# Editing a minibinder against an OmpR/PhoB-type domain protein

The target, an OmpR/PhoB-type domain-containing protein from Chloroflexota: MTKPNLILVERKSGRDTESYLTPLKRHFEVICVSSGKQALEQSMPDAIVLNALSLHSPGARIARQLKVRMPSVPLIHLLLRSGEESPADAVFCPPFTSRKLISAIKRLLRPAETVTTPESVLRCGHVTLNLSRRVLIIDGHETALTPKLAALVEAFLRHPGETLDRRWLMKRVWNTDYMEDTRTLDVHVRWFRRVIEPNPNQPCYLKTVRGVGYRLDIDVSPPDDDQVIEPAFAALEL

The starting 76-residue minibinder: GVEEAREVARRAARGELSVEEVKEYLLRASEEERKAAHFELLSLAADGPRPDETLDILIALGKMWGKFPIFHRYMY

Predicted complex (target, then binder):
Amino acid sequence: MTKPNLILVERKSGRDTESYLTPLKRHFEVICVSSGKQALEQSMPDAIVLNALSLHSPGARIARQLKVRMPSVPLIHLLLRSGEESPADAVFCPPFTSRKLISAIKRLLRPAETVTTPESVLRCGHVTLNLSRRVLIIDGHETALTPKLAALVEAFLRHPGETLDRRWLMKRVWNTDYMEDTRTLDVHVRWFRRVIEPNPNQPCYLKTVRGVGYRLDIDVSPPDDDQVIEPAFAALEL
Amino acid sequence: GVEEAREVARRAARGELSVEEVKEYLLRASEEERKAAHFELLSLAADGPRPDETLDILIALGKMWGKFPIFHRYMY
């Protein structure tokens, strides 16, 4: 229910840009910073607007830095001159309205709604993963996933009932053969269990295969009714 | 030092430090100290005394990608 977080990079003395700030604040939680460095010091936003209209330069170096450091965060670049190259996801040059700017930001925040084709999904038993939105759907309840967790879930949903070894999973999800950093796999399996299991401490779907890796048994029946005393609720309360 | 950063991670995993206290320490810490705390927290989220609470700390720190890129890289 909270408004998306937006970082606005601009010089504070840009009085013309304040005509856009009030409309932006109606739609977004806006954090104003004066440099790319300050933007990188904030909590991860949902989007960034680089207002180069208020800078002494086109801000190309800043735009590249933001895109390199934050490749998954939509970047909107406001430029004085058309034809300047930018790695941003959208580029605006005056004249433009705050309405068009806000509309573009919202479009970039809704990747699934900007595509007219059906969404790509993986469905296995009672579990559906929307690949483009990175949302896991279980009995109608949606859970948003990080890119890494979504990649892990996808790996298991494409190989139901198969034991996926630790090396294969590390290479698939973290793109590394360096096995000294494999604790992140175990942590993400715990995270996945919190999303998919009725009781994450007694997993019935995502099983550990000792000495090898993990297996997703997605068509396994839930625990017997006489064994269900709402253990997930009890575990959460403890 | 690096061992101090690991002890901060252990205290956080035992529930002796809040997420905000861990953030405050890490904001003053070196990159080496942040890396040490990160991998200690990963180990403790896997095999520690309070794995779900430790995971929540990792998730929260990963959101601060500009300040804590090592946490973000592995968690996000």
């Amino acid at each position: 229910m909270t408004k998306p977080n937006l970082i606005l990079v601009e010089r504070k003395s840009g009085r013309d840009t304040e005509s856009y700030l009030t409309p932006l604040k109606r739609h977004f939680e806006v954090i104003c910073v004066s440099s790319g460095k300050q933007a990188l010091e904030q909590s991860m936003p949902d989007a960034i607007v680089l207002n180069a209209l208020s800078l002494h330069s086109p801000g190309a170096r800043i735009a590249r830095q933001l895109k390199v450091r934050m490749p998954s965060v939509p970047l909107i670049h406001l430029l004085l001159r058309s034809g300047e190259e930018s790695p941003a996801d959208a580029v605006f040059c005056p004249p433009f309205t705050s309405r068009k700017l806000i509309s573009a930001i919202k479009r970039l925040l809704r990747p699934a709604e900007t595509v007219t084709t059906p969404e790509s999904v993986l469905r296995c038993g009672h579990v559906t993963l929307n690949l483009s939105r990175r949302v896991l759907i279980i009995d109608g309840h949606e859970t948003a996933l990080t890119p890494k967790l979504a990649a892990l879930v996808e790996a298991f949903l494409r190989h139901p009932g198969e034991t996926l070894d630790r090396r294969w999973l590390m290479k698939r999800v973290w793109n590394t053969d360096y096995m000294e950093d494999t604790r992140t796999l175990d942590v993400h399996v715990r995270w996945f269990r919190r999303v998919i299991e009725p009781n994450p401490n007694q997993p019935c779907y995502l099983k550990t295969v000792r000495g090898v890796g993990y297996r997703l048994d997605i068509d396994v029946s839930p625990p017997d009714d006489d064994q269900v005393i709402e253990p997930a609720f009890a575990a959460l309360e403890l | 030092g690096v061992e101090e950063a690991r002890e901060v991670a252990r205290r956080a995993a035992r529930g002796e430090l809040s997420v905000e206290e861990v953030k405050e320490y890490l904001l003053r810490a070196s990159e080496e100290e942040r890396k040490a705390a990160h991998f200690e927290l990963l180990s403790l989220a896997a095999d520690g005394p309070r794995p779900d609470e430790t995971l929540d700390i990792l998730i929260a720190l990963g959101k601060m990608w500009g300040k804590f890129p090592i946490f973000h890289r592995y968690m996000y």

The site centred on a helical stretch of the target, where Thr184, Val187, His188 and Trp191 offered packing surface beside Arg183, Arg190 and Arg194. The binder's third and fourth helices lay against it, its tail reached the target's Thr146 and Lys148, and a loop met the patch around the target's Met44.

All structures, and every verdict on binding, came from computation rather than measurement. Each design was compared with the template, the best design up to that point. Edits always refer to binder residues.

## Design 1: Asp47Asn and Tyr76Ser

Asp47Asn with Tyr76Ser made little difference to predicted complex formation, and the template stayed. Asn47 gave up the salt bridge to the target's Arg183. Ser76 lost the packing on the target's Thr146 but kept the backbone hydrogen bond to Lys148, which needs no particular side chain. Neither lost contact seemed essential.

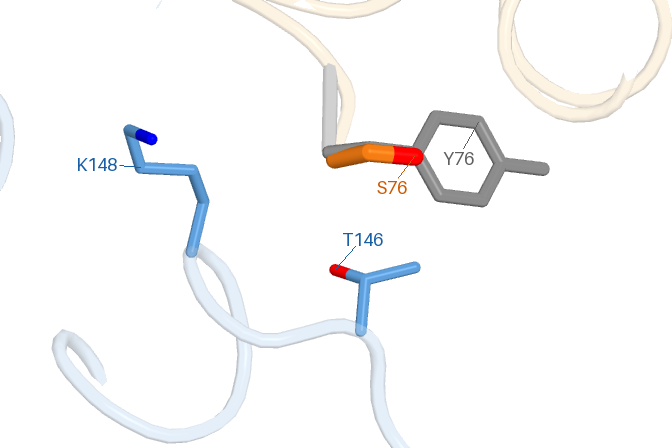
Tyr76Ser beside the target's Thr146 and Lys148, with the old side chain gray, the new one orange and target residues blue. Each close-up shows one of several predicted models, with close polar atoms joined by dashes; the description keeps to bonds found in a majority of the models.

## Design 2: Leu42Gln and Tyr76Gln

Predicted affinity after Leu42Gln and Tyr76Gln was far lower, and the binder could not be placed reliably. Leu42 had rested on the target's Thr184 and Val187. Since position 76 had just tolerated serine, I suspected the polar amide introduced against this hydrophobic patch.

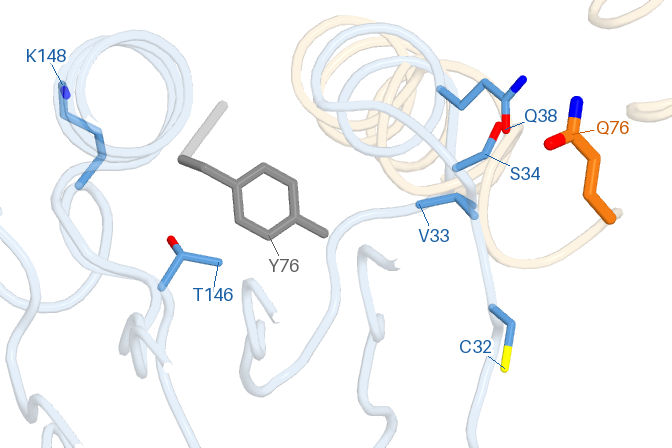
Tyr76Gln, overlaid on the earlier pose, near the target's Gln38, Thr146 and Lys148.

## Design 3: Trp65Phe, Lys67Tyr and Met75Lys

With Trp65Phe, Lys67Tyr and Met75Lys, modelled binding deteriorated sharply, leaving no trustworthy pose. Trp65 had covered the target's Met44 patch, Lys67 had lain against Glu41, and Met75 against His188 and Trp191. A smaller ring, a lost charge or a lysine in a packing position could each have contributed.

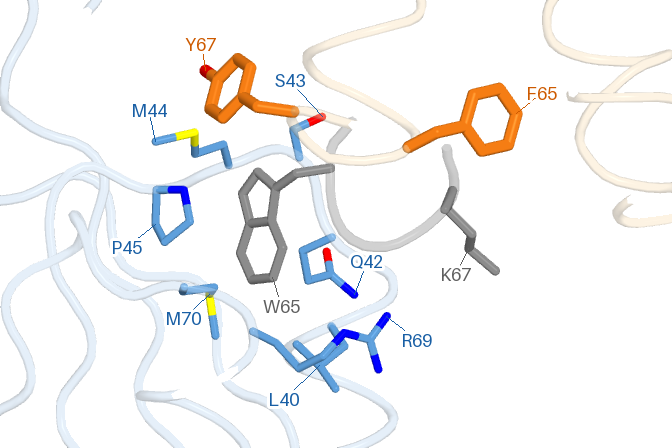
Trp65Phe and Lys67Tyr, overlaid on the earlier pose, near the target's Leu40, Met44, Arg69 and Met70.

## Design 4: Ser43Asp and Pro51Ala

Ser43Asp with Pro51Ala brought a predicted gain in complex formation, and this became the template. Serine's hydrogen bond to the target's Arg183 became a salt bridge, while Ala51 packed on Arg190 as proline had. The backbone of binder Ala45 also gained a hydrogen bond to Arg190. Charge pairing and a more helix-friendly residue were both plausible, inseparable explanations.

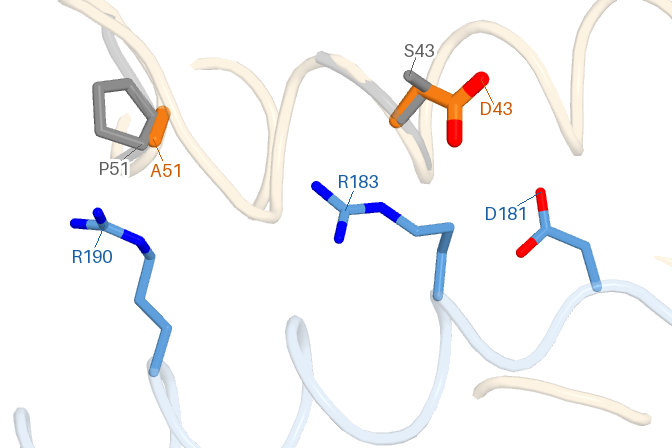
Ser43Asp and Pro51Ala with the target's Asp181, Arg183 and Arg190.

## Design 5: Asp43Leu, Leu58Tyr and Met75Phe

Computed affinity came out lower after Asp43Leu, Leu58Tyr and Met75Phe. Leu43 could only pack on the target's Arg183, forfeiting the salt bridge. Tyr58 settled against Val187, which leucine had grazed. Phe75 kept Trp191 but left His188 and took over the backbone bond to Lys148 from binder Tyr76. The added hydrophobic bulk apparently did not repay these losses.

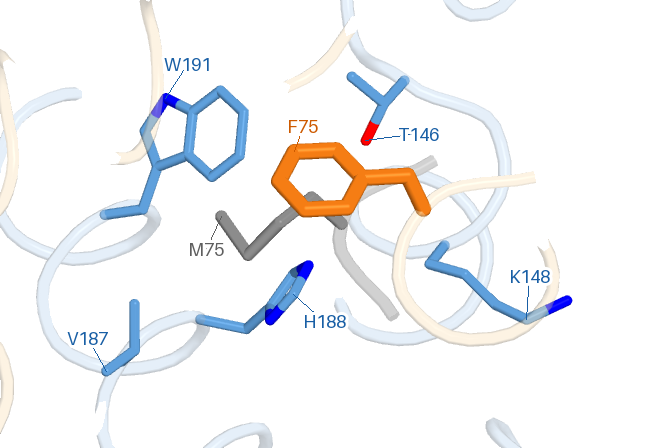
Met75Phe among the target's Thr146, Lys148, His188 and Trp191.

## Design 6: Ala46Arg and Tyr76Phe

Predicted binding deteriorated with Ala46Arg and Tyr76Phe. Where alanine had hardly reached the target, Arg46 packed on Arg183 and formed a salt bridge with Asp186. However, Phe76 kept only its Thr146 contact, losing Pro147 and the backbone bond to Lys148, and binder Ala45 lost its bond to Arg190. Those losses may have outweighed the new ion pair.

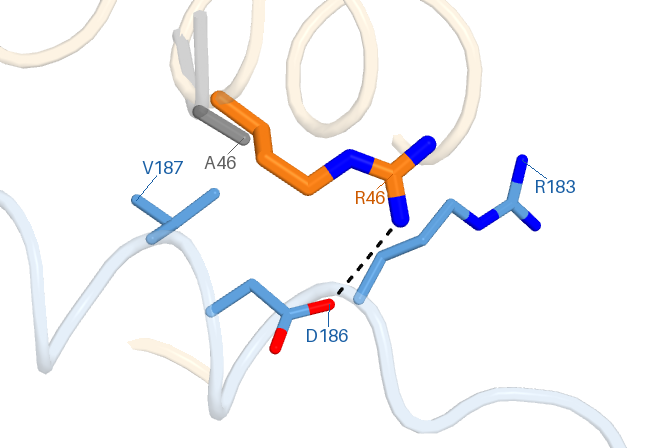
Ala46Arg with the target's Arg183, Asp186 and Val187, the old binder overlaid on the new pose.

## Design 7: Leu42Ala, Ala51Val and Asp52Glu

Leu42Ala, Ala51Val and Asp52Glu caused a large loss in modelled complex formation. Val51 still packed on the target's Arg190, and Glu52 extended aspartate's Arg190 salt bridge to Arg194 as well. But Ala42 was too short to cover Thr184 and Val187, and binder Ala45 also left Val187. Lost hydrophobic packing seemed the likeliest cost.

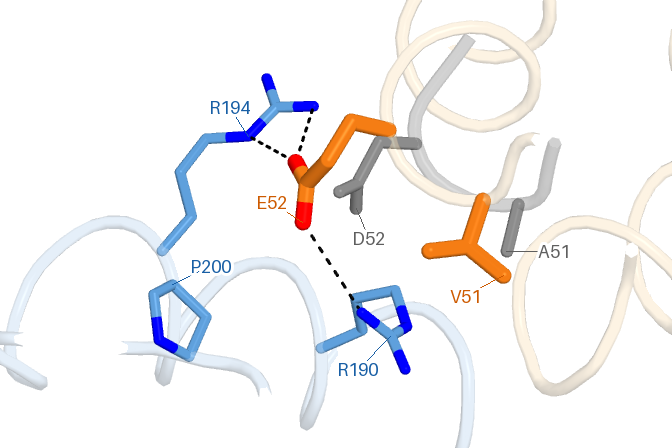
Asp52Glu and Ala51Val beside the target's Arg190, Arg194 and Pro200.

## Design 8: Lys35Tyr, Asp52Glu and Leu55Phe

Expected affinity was much lower following Lys35Tyr, Asp52Glu and Leu55Phe. Tyr35 only brushed the target's Asp181. Glu52 switched its salt bridge from Arg190 to Arg194, while Phe55 kept Trp191 but traded Arg194 for Val187. The shorter originals may have fitted between the arginines better.

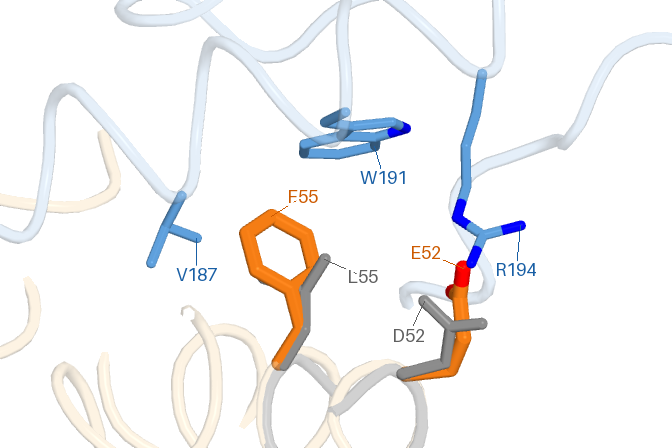
Leu55Phe and Asp52Glu with the target's Val187, Trp191 and Arg194, the old binder overlaid on the new pose.

## Design 9: Ala51Ile, Leu58Tyr and Met75Ile

After Ala51Ile, Leu58Tyr and Met75Ile, computed binding worsened greatly. Ile51 still met the target's Arg190, but binder Ala45 lost its bond there, and Tyr58 found no lasting partner. Like phenylalanine earlier, Ile75 left His188 and replaced binder Tyr76 as the backbone partner of Lys148. Methionine's flexible, unbranched chain may suit that spot better.

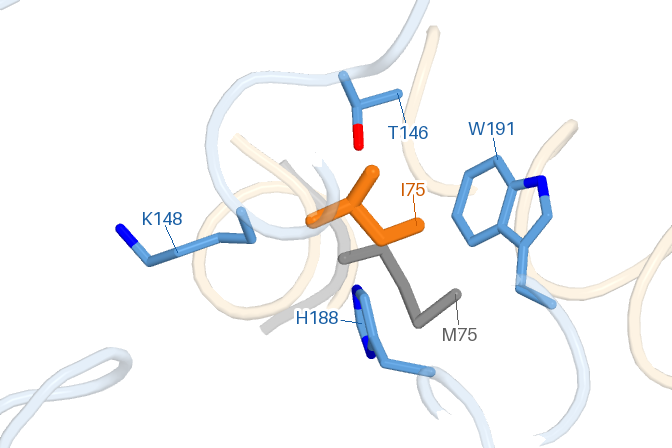
Met75Ile among the target's Thr146, Lys148, His188 and Trp191, the old binder overlaid on the new pose.

## Design 10: Phe39Tyr and Tyr74Asn

The predicted consequence of Phe39Tyr and Tyr74Asn was a loss of binding. The ring at 39 moved from the target's Asp181 to Arg183. Asn74 kept the backbone bond to Trp174 but no longer packed on Thr184, and neighbouring binder Met75 came off His188 and Trp191. The Tyr74 ring may have helped seat the tail.

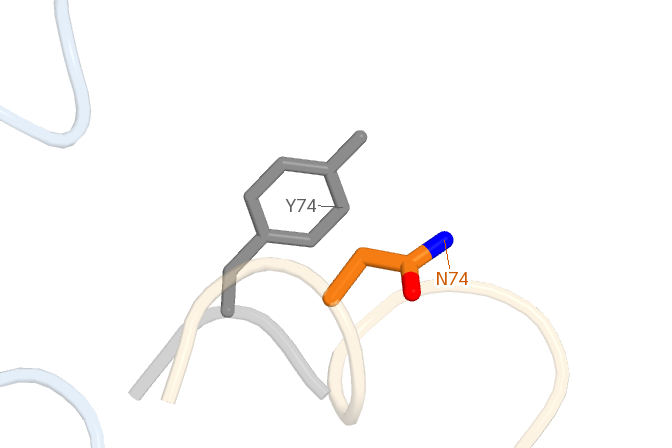
Tyr74Asn, the old binder overlaid on the new pose, with no target residue near enough to draw.

## Design 11: His38Phe, Ala46Arg and Tyr76Phe

Modelled affinity rose with His38Phe, Ala46Arg and Tyr76Phe, and all three entered the template. Arg46 packed on the target's Arg183 and Asp186 without a salt bridge, Phe76 held both Thr146 and the backbone bond to Lys148, and binder Phe39 and Leu42 gained packing on Arg183.

Only His38Phe separated this from design 6, so it made the difference in this background. Yet neither histidine nor phenylalanine touched the target steadily. The contacts left the effect unexplained, though better packing within the binder was conceivable.

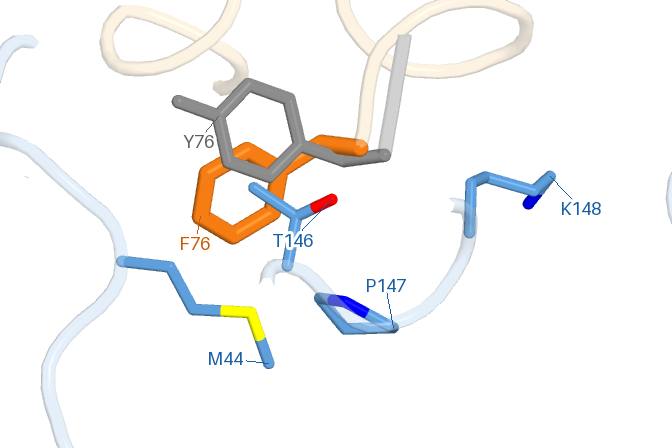
Tyr76Phe near the target's Thr146, Pro147 and Lys148, the old binder overlaid on the new pose.

## Design 12: Phe39Arg, Pro49Asp and Lys67Ala

Binding was predicted to weaken with Phe39Arg, Pro49Asp and Lys67Ala. Arg39 still lay against the target's Arg183, but now set two positive charges together, a likely penalty. Ala67 lost the contact with Glu41, and position 49 stayed clear of the target.

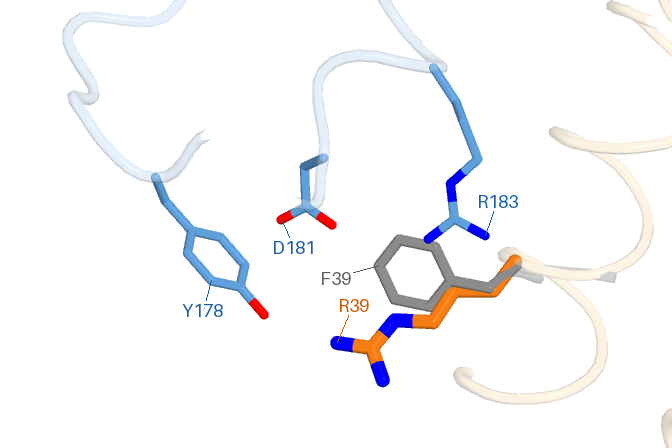
Phe39Arg beside the target's Tyr178, Asp181 and Arg183.

## Design 13: Leu42Tyr, Ala51Gly and Phe76Ala

Leu42Tyr, Ala51Gly and Phe76Ala gave a large predicted loss in complex formation. Tyr42 kept leucine's partners and added a hydrogen bond to the target's Thr184, but binder Ala45 came off Val187, perhaps through crowding. Gly51 scarcely reached Arg190 and may have loosened its helix, while Ala76 lost the packing on Thr146.

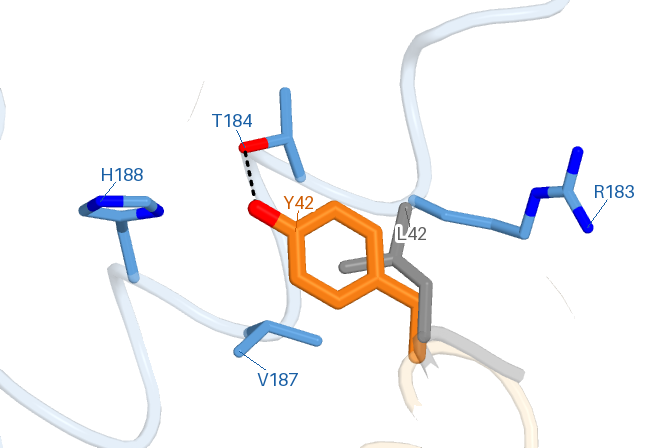
Leu42Tyr against the target's Arg183, Thr184, Val187 and His188.

## Design 14: Leu42Phe, Arg46Ala and Tyr74Ile

Computed affinity after Leu42Phe, Arg46Ala and Tyr74Ile was far lower, and the pose shifted. Phe42 packed only on the target's Val187, Ala46 largely withdrew from Arg183 and Asp186, and Ile74 lost tyrosine's hydrogen bonds to Asp181 and Thr184. The central fit seemed to have loosened at several points together.

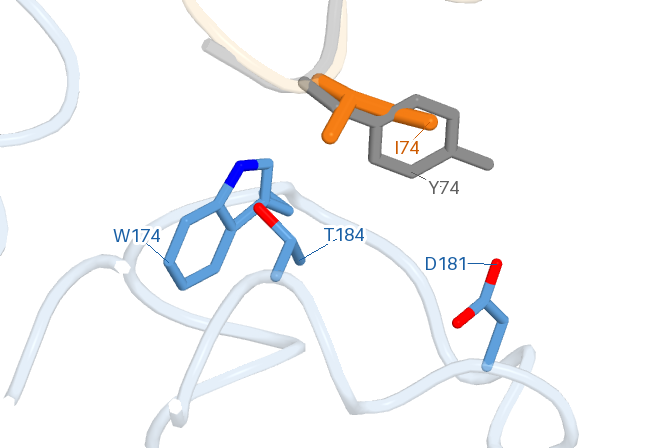
Tyr74Ile with the target's Trp174, Asp181 and Thr184.

## Design 15: Glu20Asp and Phe39Arg

Modelled binding declined with Glu20Asp and Phe39Arg. Position 20 made no steady contact before or after, while Arg39 again sat against the target's Arg183. Seeing this twice, with different accompanying edits, strengthened the case for charge repulsion.

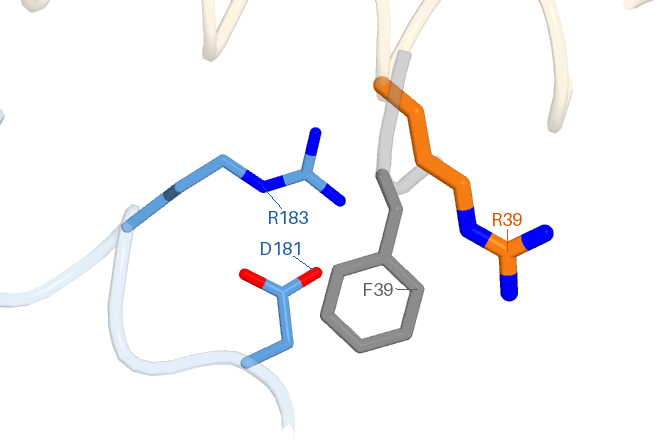
Phe39Arg near the target's Asp181 and Arg183.

## What the target wants

The best design was design 11, which carried His38Phe, Ser43Asp, Ala46Arg, Pro51Ala and Tyr76Phe. It had a confidently modelled interface and was predicted to bind better than the start.

Its sequence: GVEEAREVARRAARGELSVEEVKEYLLRASEEERKAAFFELLDLARDGPRADETLDILIALGKMWGKFPIFHRYMF

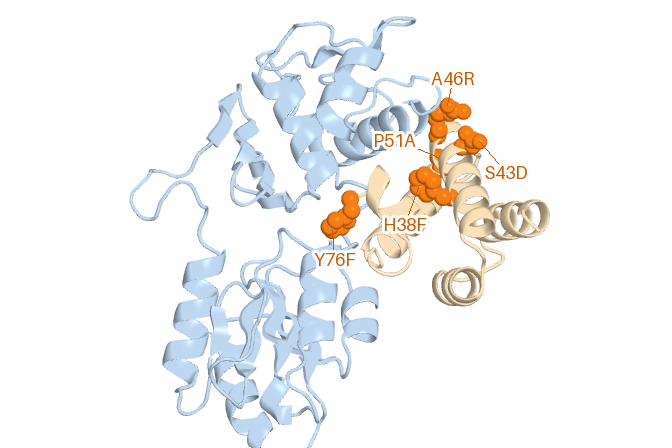
The final complex, with the target pale blue, the binder pale orange and side chains that differ from the start as orange spheres.

The predictions favored a close-fitting hydrophobic centre: binder Leu42 and Ala45 on the target's Val187, and Leu55 and Ile59 on Trp191. Every design replacing Leu42 with something smaller, polar or aromatic fared far worse, though always alongside other edits.

Around that centre, they favored aspartates at binder positions 43, 52 and 56, facing the target's Arg183, Arg190 and Arg194 respectively, with alanine at 51 and a neutral phenylalanine at 39. In the tail they favored Tyr74 on the target's Thr184, flexible Met75 on His188, and a backbone bond from position 76 to Lys148. Binder Arg46 and Phe76 were part of a gain only when joined by Phe38, which lay outside the steady contacts.

The models argued against positive charge at binder position 39, and designs with glutamate at 52, tyrosine at 58 or branched residues at 51 also fell back. Extra salt bridges or hydrogen bonds did not rescue predicted binding when the central packing was disturbed.